# Reading a minibinder interface: BLOC-1 subunit 7

The target is biogenesis of lysosome-related organelles complex 1 (BLOC-1) subunit 7, from Pezizales fungi; the sequence shown may be a single domain of it. Its site runs along two helical stretches and the loop between them, mixing hydrophobic side chains with polar and charged ones.

Target sequence: MSSPTSHVSPTPELSTPPRATDPLSTGIKSLLDPTVKQTTEKLLQVHQSQQALSQELDRLINQLQHYLDTTDPPSLRPTVIKLASTSKRLAAVNNTLQAIQIRVNKLYVQLSKQRLPH

The binder is a 64-residue minibinder that lays two helices along this site.

Starting binder sequence: NSMEAAGEKKAEIKGLYAELSRLVDEGAPVGEIKSTLEKIDTATKELIVILKQLIADADAWINN

Backbone model:
């Protein structure tokens, strides 16, 4: 049973009571942890939707290439070439977005370890 | 904010994809297909700008 790691469930992370009566440092960490977790979840959602959009664009470009091969409308070819270039730029941006999402998630893990002595 | 802007642009682009597929299936005039392709290209370039801003914001946030 292989589940994707995007299976970020909010339920299993409550291991202690939410009553934080500690001083400022506990309050600051609590604010930082939800913000970091929220940011990494939003970046993952953005990356996943961008990947889906990029895959659809690639499918459309392939469909248009087939159309050009069977119909040969010369006025479309420069536009399709331009769009293929734009698709490659979008894919590159998606890769960078994934890299930043990984870095944010690493920060989240590091902050979680600071709350676990040993 | 950049995440809302990205979502709105993505919805626009998905609508343009559907319009393009319809035009091709119906054998629409080449001019209509070309116009829709140019709209897709322009909207995709706008999305790239929005995503680059989102990446820059996240990178600045990490580096504090």
């Amino acid at each position: 049973m292989s589940s994707p790691t995007s299976h970020v469930s909010p339920t299993p992370e409550l291991s202690t009571p939410p009553r934080a009566t500690d001083p400022l440092s506990t309050g600051i960490k609590s604010l930082l942890d939800p913000t970091v977790k929220q940011t990494t979840e939003k970046l993952l959602q953005v990356h996943q939707s961008q990947q889906a959009l990029s895959q659809e664009l690639d499918r459309l470009i392939n469909q248009l290439q087939h159309y050009l091969d069977t119909t040969d409308p010369p006025s479309l070819r420069p536009t399709v070439i331009k769009l293929a270039s734009t698709s490659k730029r979008l894919a590159a941006v998606n890769n960078t977005l994934q890299a930043i999402q990984i870095r944010v998630n690493k920060l989240y893990v590091q902050l979680s370890k600071q709350r676990l002595p040993h | 904010n950049s995440m809302e802007a990205a979502g709105e642009k993505k919805a626009e682009i998905k609508g343009l994809y559907a319009e393009l597929s319809r035009l091709v299936d119906e054998g629409a005039p080449v001019g209509e297909i070309k116009s829709t392709l140019e709209k897709i290209d322009t909207a995709t370039k706008e999305l790239i700008v929005i995503l680059k801003q989102l990446i820059a914001d996240a990178d600045a946030w990490i580096n504090n």

Every structure and outcome here comes from a computational model, and none has been checked at the bench. Each variant is compared with the parent, the best design up to that point. Edits always refer to binder residues.

## 1. Y17I

Problem: Y17, in the binder's first helix, lies against target L53, E56, L57 and L60 and hydrogen-bonds to the backbone of L53. What does Y17I do?

Solution: The variant is predicted to bind better and becomes the parent. I17 gives up target L53 but keeps E56, L57 and L60, while binder K14 gains a salt bridge to target E56. A compact aliphatic side chain probably suits this leucine-rich surface and leaves room for the neighboring charge pair.

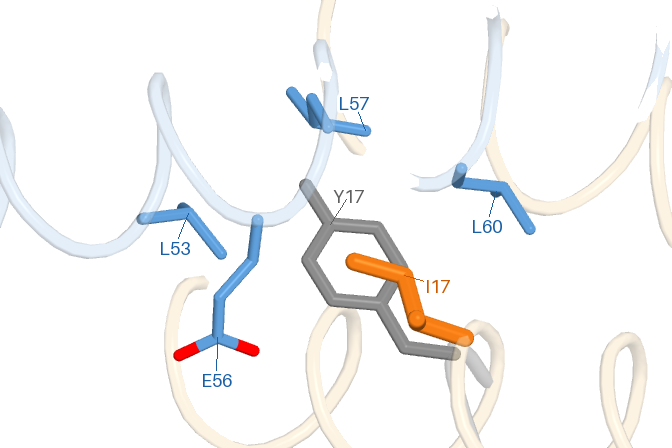
Y17I beside target L53, E56, L57 and L60, with the old side chain gray, the new one orange and target residues blue. Throughout, dashed lines are the polar contacts of just the one model drawn; the text follows the consensus of the predictions, so the two can differ.

## 2. I17F/D59I

Problem: I17 touches target E56, L57 and L60. D59, in the binder's second helix, meets target I100 and forms a salt bridge with R103. How does I17F/D59I fare?

Solution: It comes out behind in the prediction, so the parent stays. F17 adds target L53, but binder K14 loses its bridge to target E56. I59 keeps target I100 and cannot pair with R103. Either lost salt bridge could contribute to the decline.

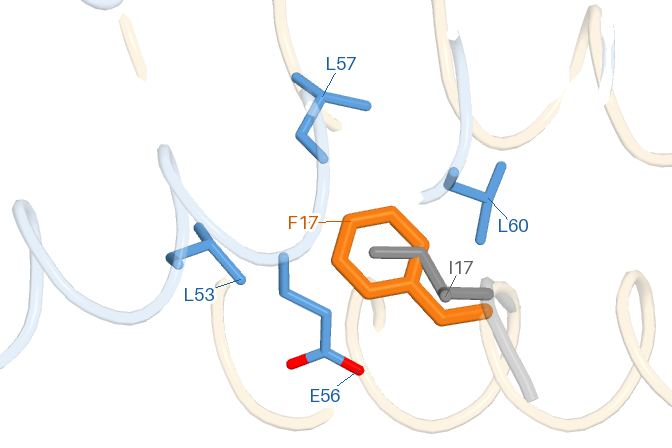
I17F with target L53, E56, L57 and L60.

## 3. K10T/L54V

Problem: K10, in the first helix, rests on target S49 and L53; L54, in the second, rests on target L43 and L97. What follows when K10T/L54V shortens both?

Solution: The modelled interface improves, and both edits carry forward. T10 keeps target L53 and hydrogen-bonds to Q50. V54 only grazes its old partners, while binder A58 now reaches target I100. The new hydrogen bond may help, or less bulk at 54 may let the helices settle together; this variant cannot separate the two.

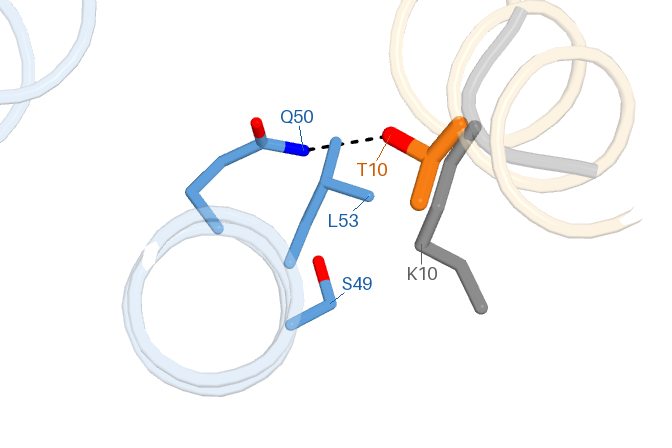
K10T near target S49, Q50 and L53.

## 4. D41Y/L47M

Problem: In the second helix, D41 touches target K82 and L83 and hydrogen-bonds to T86, while L47 meets target Q50 and L90. Does D41Y/L47M change the prediction?

Solution: Predicted binding is about the same, and the parent is kept. Y41 lies against target K82 and T86 without the hydrogen bond, and M47 retains only target Q50. New contacts from binder S21 and V24 to target Q63 may offset the losses.

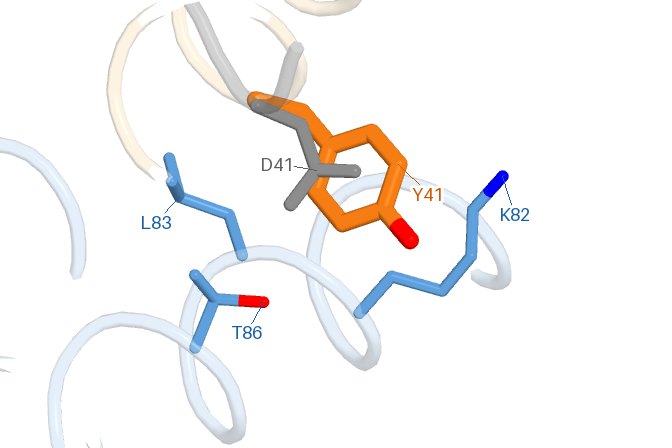
D41Y with target K82, L83 and T86.

## 5. V54W

Problem: V54 makes only glancing contact with target L43 and L97. What happens when V54W puts a large ring there?

Solution: The variant is predicted to bind far worse and is dropped. W54 does engage target K42, L43 and L97, but binder M3 loses target L43, and binder E38 loses target T79 and its bridge to K82. The ring probably wedges into a space suited to something smaller, disturbing the fit some distance away.

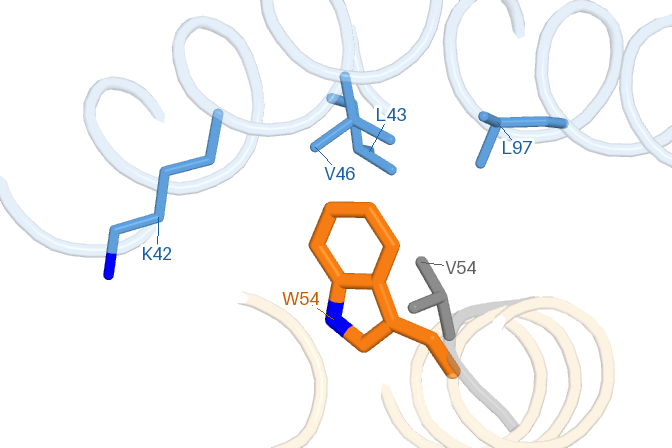
V54W among target K42, L43, V46 and L97.

## 6. L20A/K45E

Problem: L20, in the first helix, contacts target L60 and L64. K45, in the second, sits at the fringe of target K82, T86 and R89. What is the net effect of L20A/K45E?

Solution: The pair is predicted to strengthen binding, making this variant the parent. E45 forms salt bridges with target K82 and R89 and touches T86. A20 keeps only target L60, and binder S21 gains hydrogen bonding to target Q63. Replacing a positive charge with a negative one beside a basic patch is a plausible cause, although L20A may contribute too.

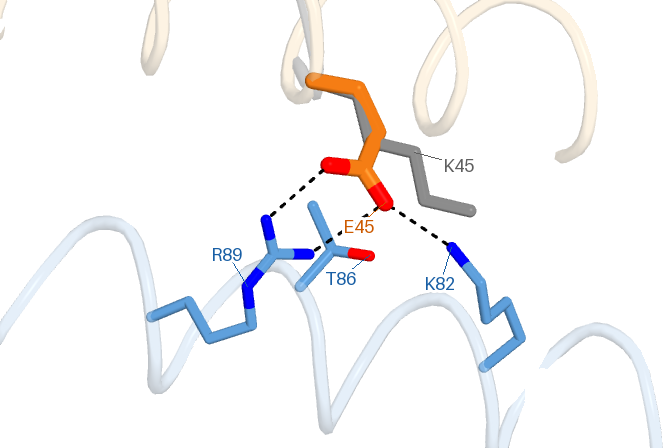
K45E beside target K82, T86 and R89.

## 7. I33E/L37M

Problem: Early in the second helix, I33 touches target Y67 and L76, and L37 touches target L64, L76 and T79. Where does I33E/L37M land?

Solution: It finishes level with the parent in the prediction and is not kept. E33 loses target L76 but hydrogen-bonds to Y67, while M37 preserves the leucine's partners. The polar contact may compensate for the lost packing.

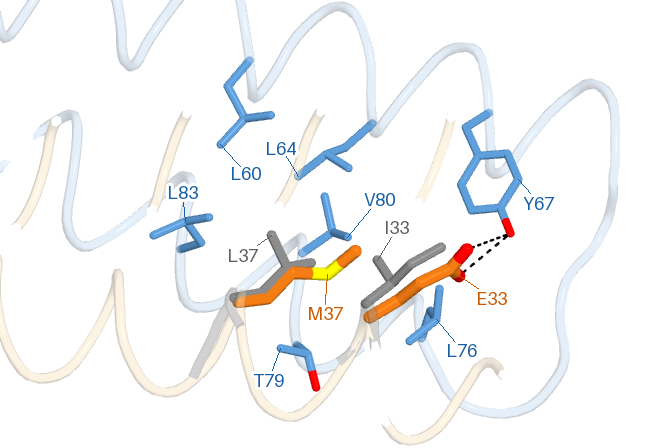
I33E/L37M with target L60, L64, Y67, L76, T79, V80 and L83.

## 8. I62S

Problem: Near the binder's C terminus, I62 lies against target I100, R103 and V104. What does the small, polar side chain of I62S do here?

Solution: The modelled interface is about as good as before, and the parent stays. S62 trades that packing for a hydrogen bond to target R103, and binder A58 loses target I100. Hydrophobic bulk seems dispensable at this position.

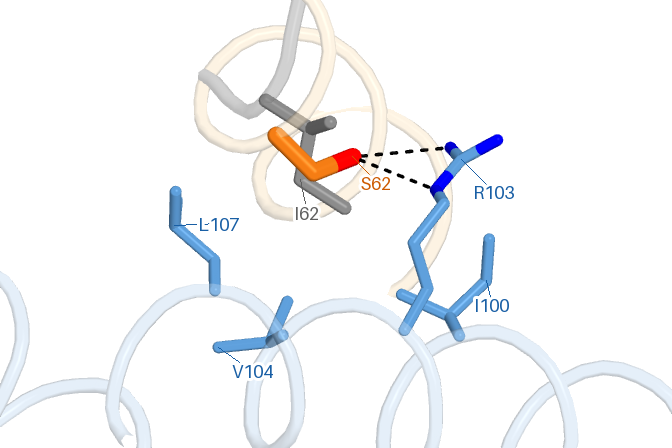
I62S near target I100, R103, V104 and L107.

## 9. K34N/A58W

Problem: Toward opposite ends of the second helix, K34 contacts target L76 and T79, and A58 contacts target I100. How does K34N/A58W compare?

Solution: Predicted binding hardly moves, so neither edit is kept. N34 adds a hydrogen bond to target T79, and W58 spreads over target T39, T40, L43, I100 and V104. Binder D41 and E45, however, lose their bridges to target K82, which may cancel the gain.

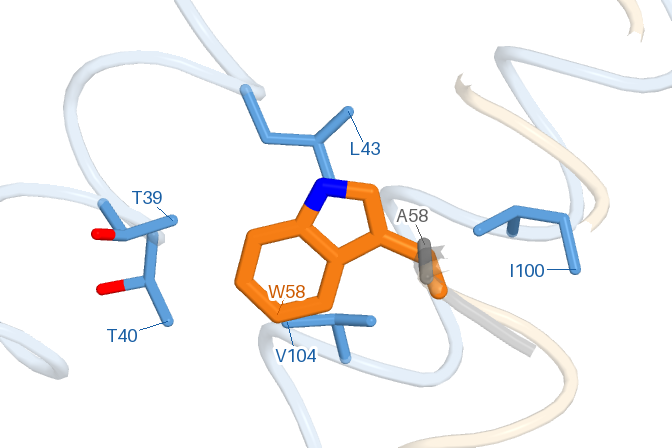
A58W among target T39, T40, L43, I100 and V104.

## 10. D41M

Problem: In this parent, D41 forms a salt bridge with target K82 and a hydrogen bond with T86. What comes of removing its charge with D41M?

Solution: The prediction is essentially unchanged, and the parent remains. M41 settles against target K82 and L83, while binder E45 also loses its bridge to K82. Nonpolar packing apparently can stand in for the polar contacts, consistent with the earlier tyrosine here.

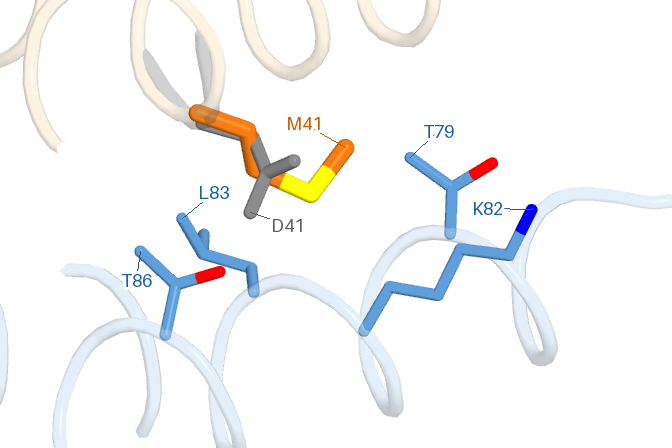
D41M with target T79, K82, L83 and T86.

## 11. K14R/W61A

Problem: K14, in the first helix, pairs with target E56. W61, near the C terminus, covers target V36, T39 and V104. What should we expect from K14R/W61A?

Solution: The variant is predicted to bind about as well as the parent, which stays. R14 preserves the salt bridge, whereas A61 has no lasting contact with the target. The contacts do not explain why losing so large a side chain goes unnoticed.

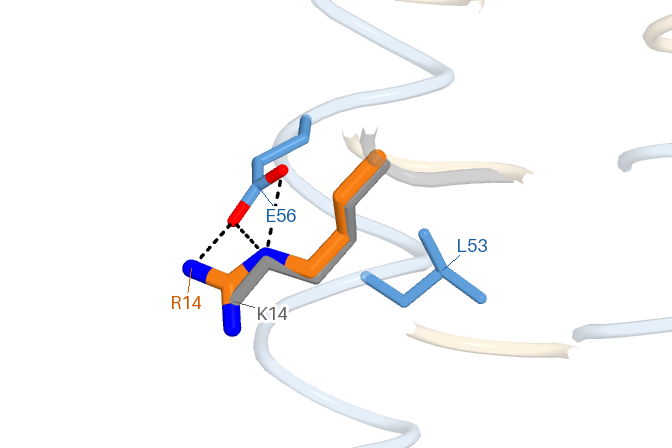
K14R beside target L53 and E56.

## 12. I13V/W61M

Problem: I13, in the first helix, touches target L53, and W61 again lies on target V36, T39 and V104. Does trimming both with I13V/W61M matter?

Solution: The modelled interface holds steady, and the edits are left behind. V13 still reaches target L53, and M61 keeps target V36 and T39. Together with the alanine variant, this suggests that position 61 does not need a large ring.

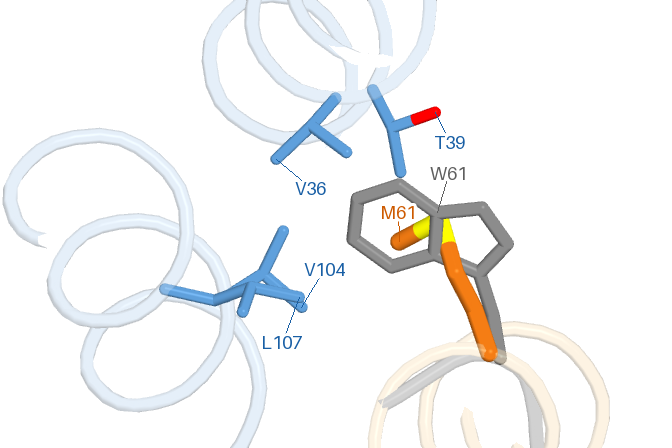
W61M near target V36, T39, V104 and L107.

## 13. K34E/E38M

Problem: K34 rests on target L76 and T79, while E38, a helical turn along, just brushes T79. How does K34E/E38M turn out?

Solution: It roughly ties in the prediction, so the parent stands. E34 keeps the same partners and adds a hydrogen bond to target T79; M38 remains marginal. Neither position forms a salt bridge with the target in this parent, which may be why their charges can change.

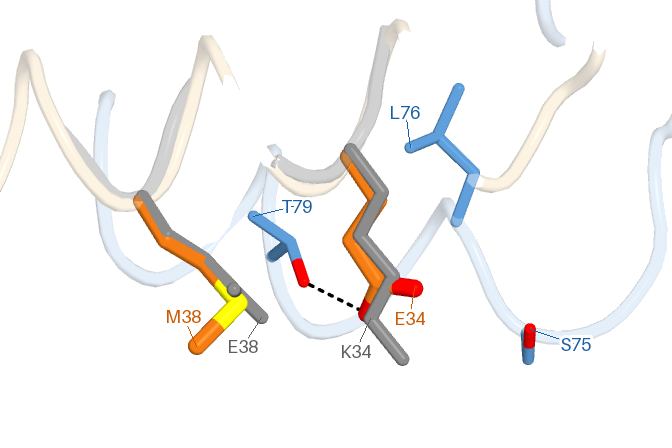
K34E/E38M with target S75, L76 and T79.

## 14. T44N/D59H

Problem: T44, midway along the second helix, contacts target T86 and L90, and D59 pairs with target R103. What does T44N/D59H bring?

Solution: Little changes in predicted binding, and the parent is retained. N44 hydrogen-bonds to target T86 and S87, while H59 exchanges the salt bridge for contact with target I100. Gains and losses may balance.

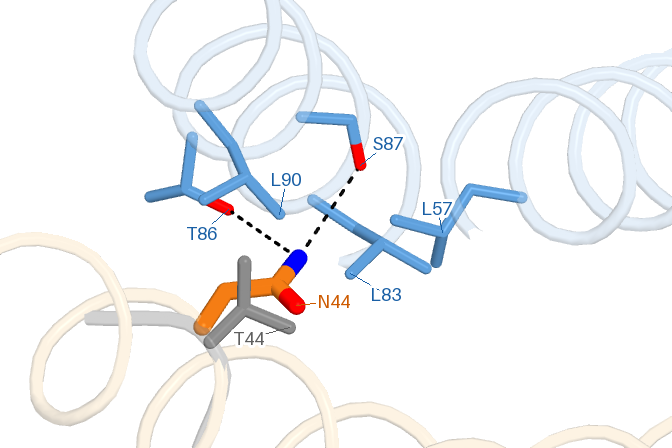
T44N among target L57, L83, T86, S87 and L90.

## 15. L37S

Problem: L37 spans target L64, L76 and T79, on either side of the target's loop. How does the interface respond to L37S?

Solution: The variant comes out about even in the prediction and is not adopted. S37 only skims target L64, T79 and L83. Binder D59 picks up target I100 far away, but the contacts offer no clear reason for the tolerance.

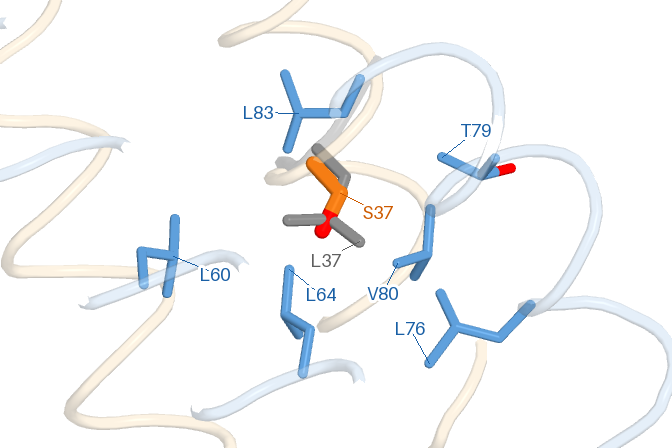
L37S with target L60, L64, L76, T79, V80 and L83.

## 16. I17W

Problem: I17 sits against target E56, L57 and L60. What is the effect of I17W?

Solution: The modelled interface deteriorates, so isoleucine stays. W17 hydrogen-bonds to the backbone of target E56 and touches E56 and L60, but loses L57. Binder K14 also loses its bridge to target E56. That bridge is missing with tyrosine, phenylalanine and tryptophan alike, suggesting that rings at 17 crowd it out.

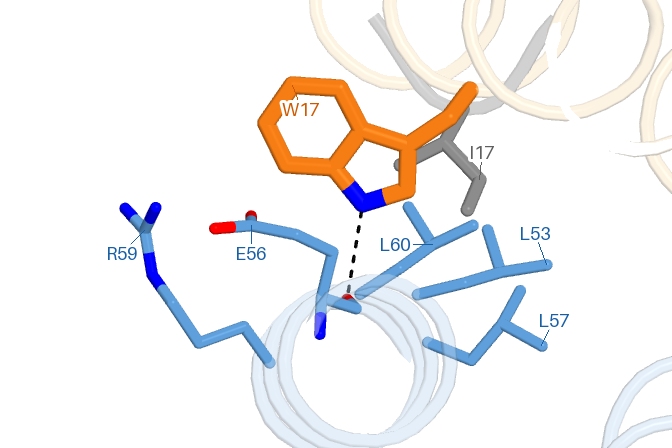
I17W beside target L53, E56, L57, R59 and L60.

## 17. I17L/D25P

Problem: I17 meets target E56, L57 and L60, and D25, late in the first helix, hydrogen-bonds to target Q63. How does I17L/D25P perform?

Solution: Predicted binding stays near that of the parent, which is kept. L17 holds the same partners, and the neighboring salt bridge survives, as expected if aliphatic shape is what counts. P25 scarcely reaches target Q63, and binder S21 loses a hydrogen bond to it. Proline may be tolerated because the helix is ending.

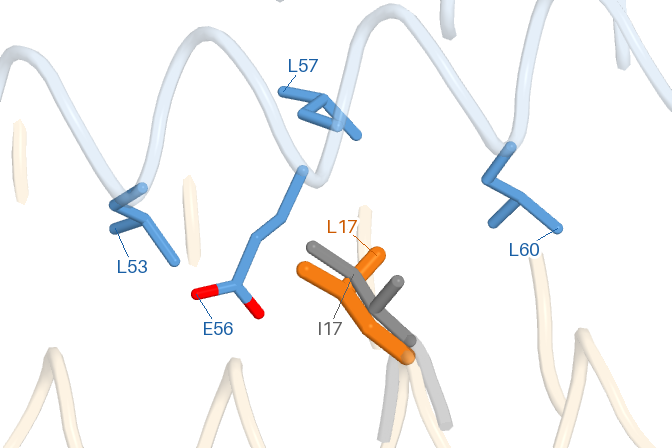
I17L with target L53, E56, L57 and L60.

## 18. D25A

Problem: D25 hydrogen-bonds to target Q63. What happens with D25A alone?

Solution: The prediction shows no appreciable change, and the parent continues. A25 loses the hydrogen bond and makes only faint contact with target Q63, with nothing else shifting. That bond probably contributes little.

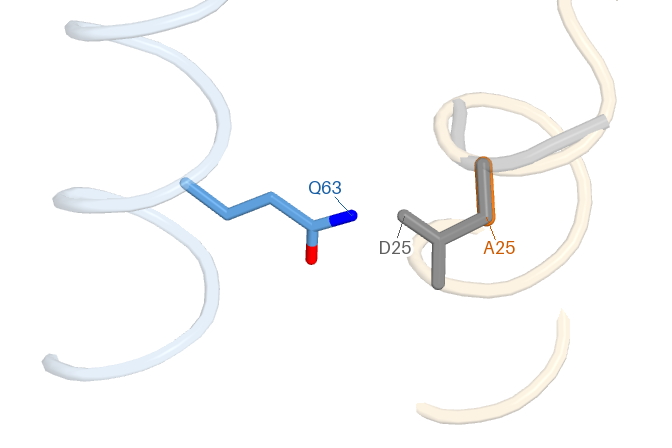
D25A next to target Q63.

## 19. K14R/E38R

Problem: K14 forms a salt bridge with target E56, and E38 lightly touches target T79. What do the arginines of K14R/E38R do?

Solution: Variant and parent are predicted to bind about equally, and the parent stays. R14 maintains the bridge, and R38 remains at the edge of target T79. Either positive side chain appears to serve at 14, while 38 seems too peripheral for its charge to matter.

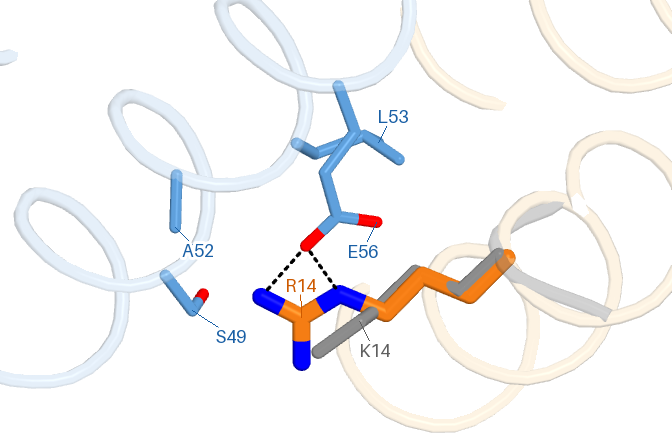
K14R near target S49, A52, L53 and E56.

## What this target wants from a binder

The best design is variant 6, carrying K10T/Y17I/L20A/K45E/L54V. It is predicted to bind far better than the start, and its interface is modelled with confidence.

Final binder sequence: NSMEAAGEKTAEIKGLIAEASRLVDEGAPVGEIKSTLEKIDTATEELIVILKQVIADADAWINN

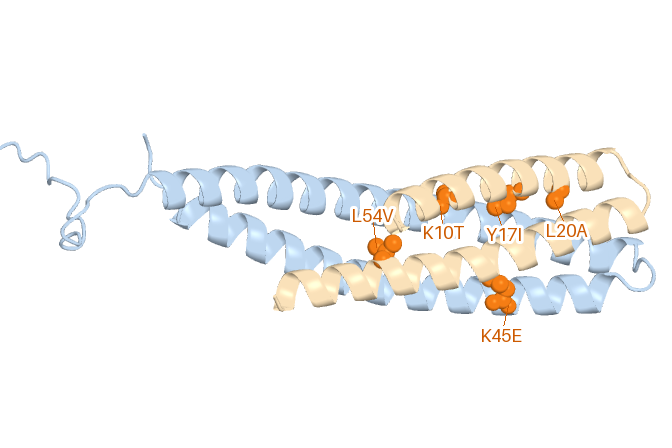
The whole final complex, with the target pale blue, the binder pale orange and side chains that differ from the start as orange spheres.

The predictions favor an aliphatic side chain, isoleucine or leucine, at binder position 17 against target L57 and L60, with lysine or arginine at binder 14 to pair with target E56. They also favor threonine at binder 10, facing target Q50, together with a compact valine at binder 54. Likewise they favor glutamate at binder 45, facing target K82 and R89, together with alanine at binder 20. These last two combinations arrive as pairs, so credit within each is unresolved.

Binder M3, I40, I48, L51 and I55 supply hydrophobic contacts along the target helices, though no variant tests them. Binder positions 25, 37, 41 and 62 accept the single edits tried, and 34, 38 and 61 accept varied replacements within paired edits, all without predicted gain.

The predictions argue against aromatic rings at binder 17 and, most strongly, tryptophan at binder 54. In both places a large side chain makes contacts of its own while other binder residues lose theirs, so an edit is best judged across the whole interface.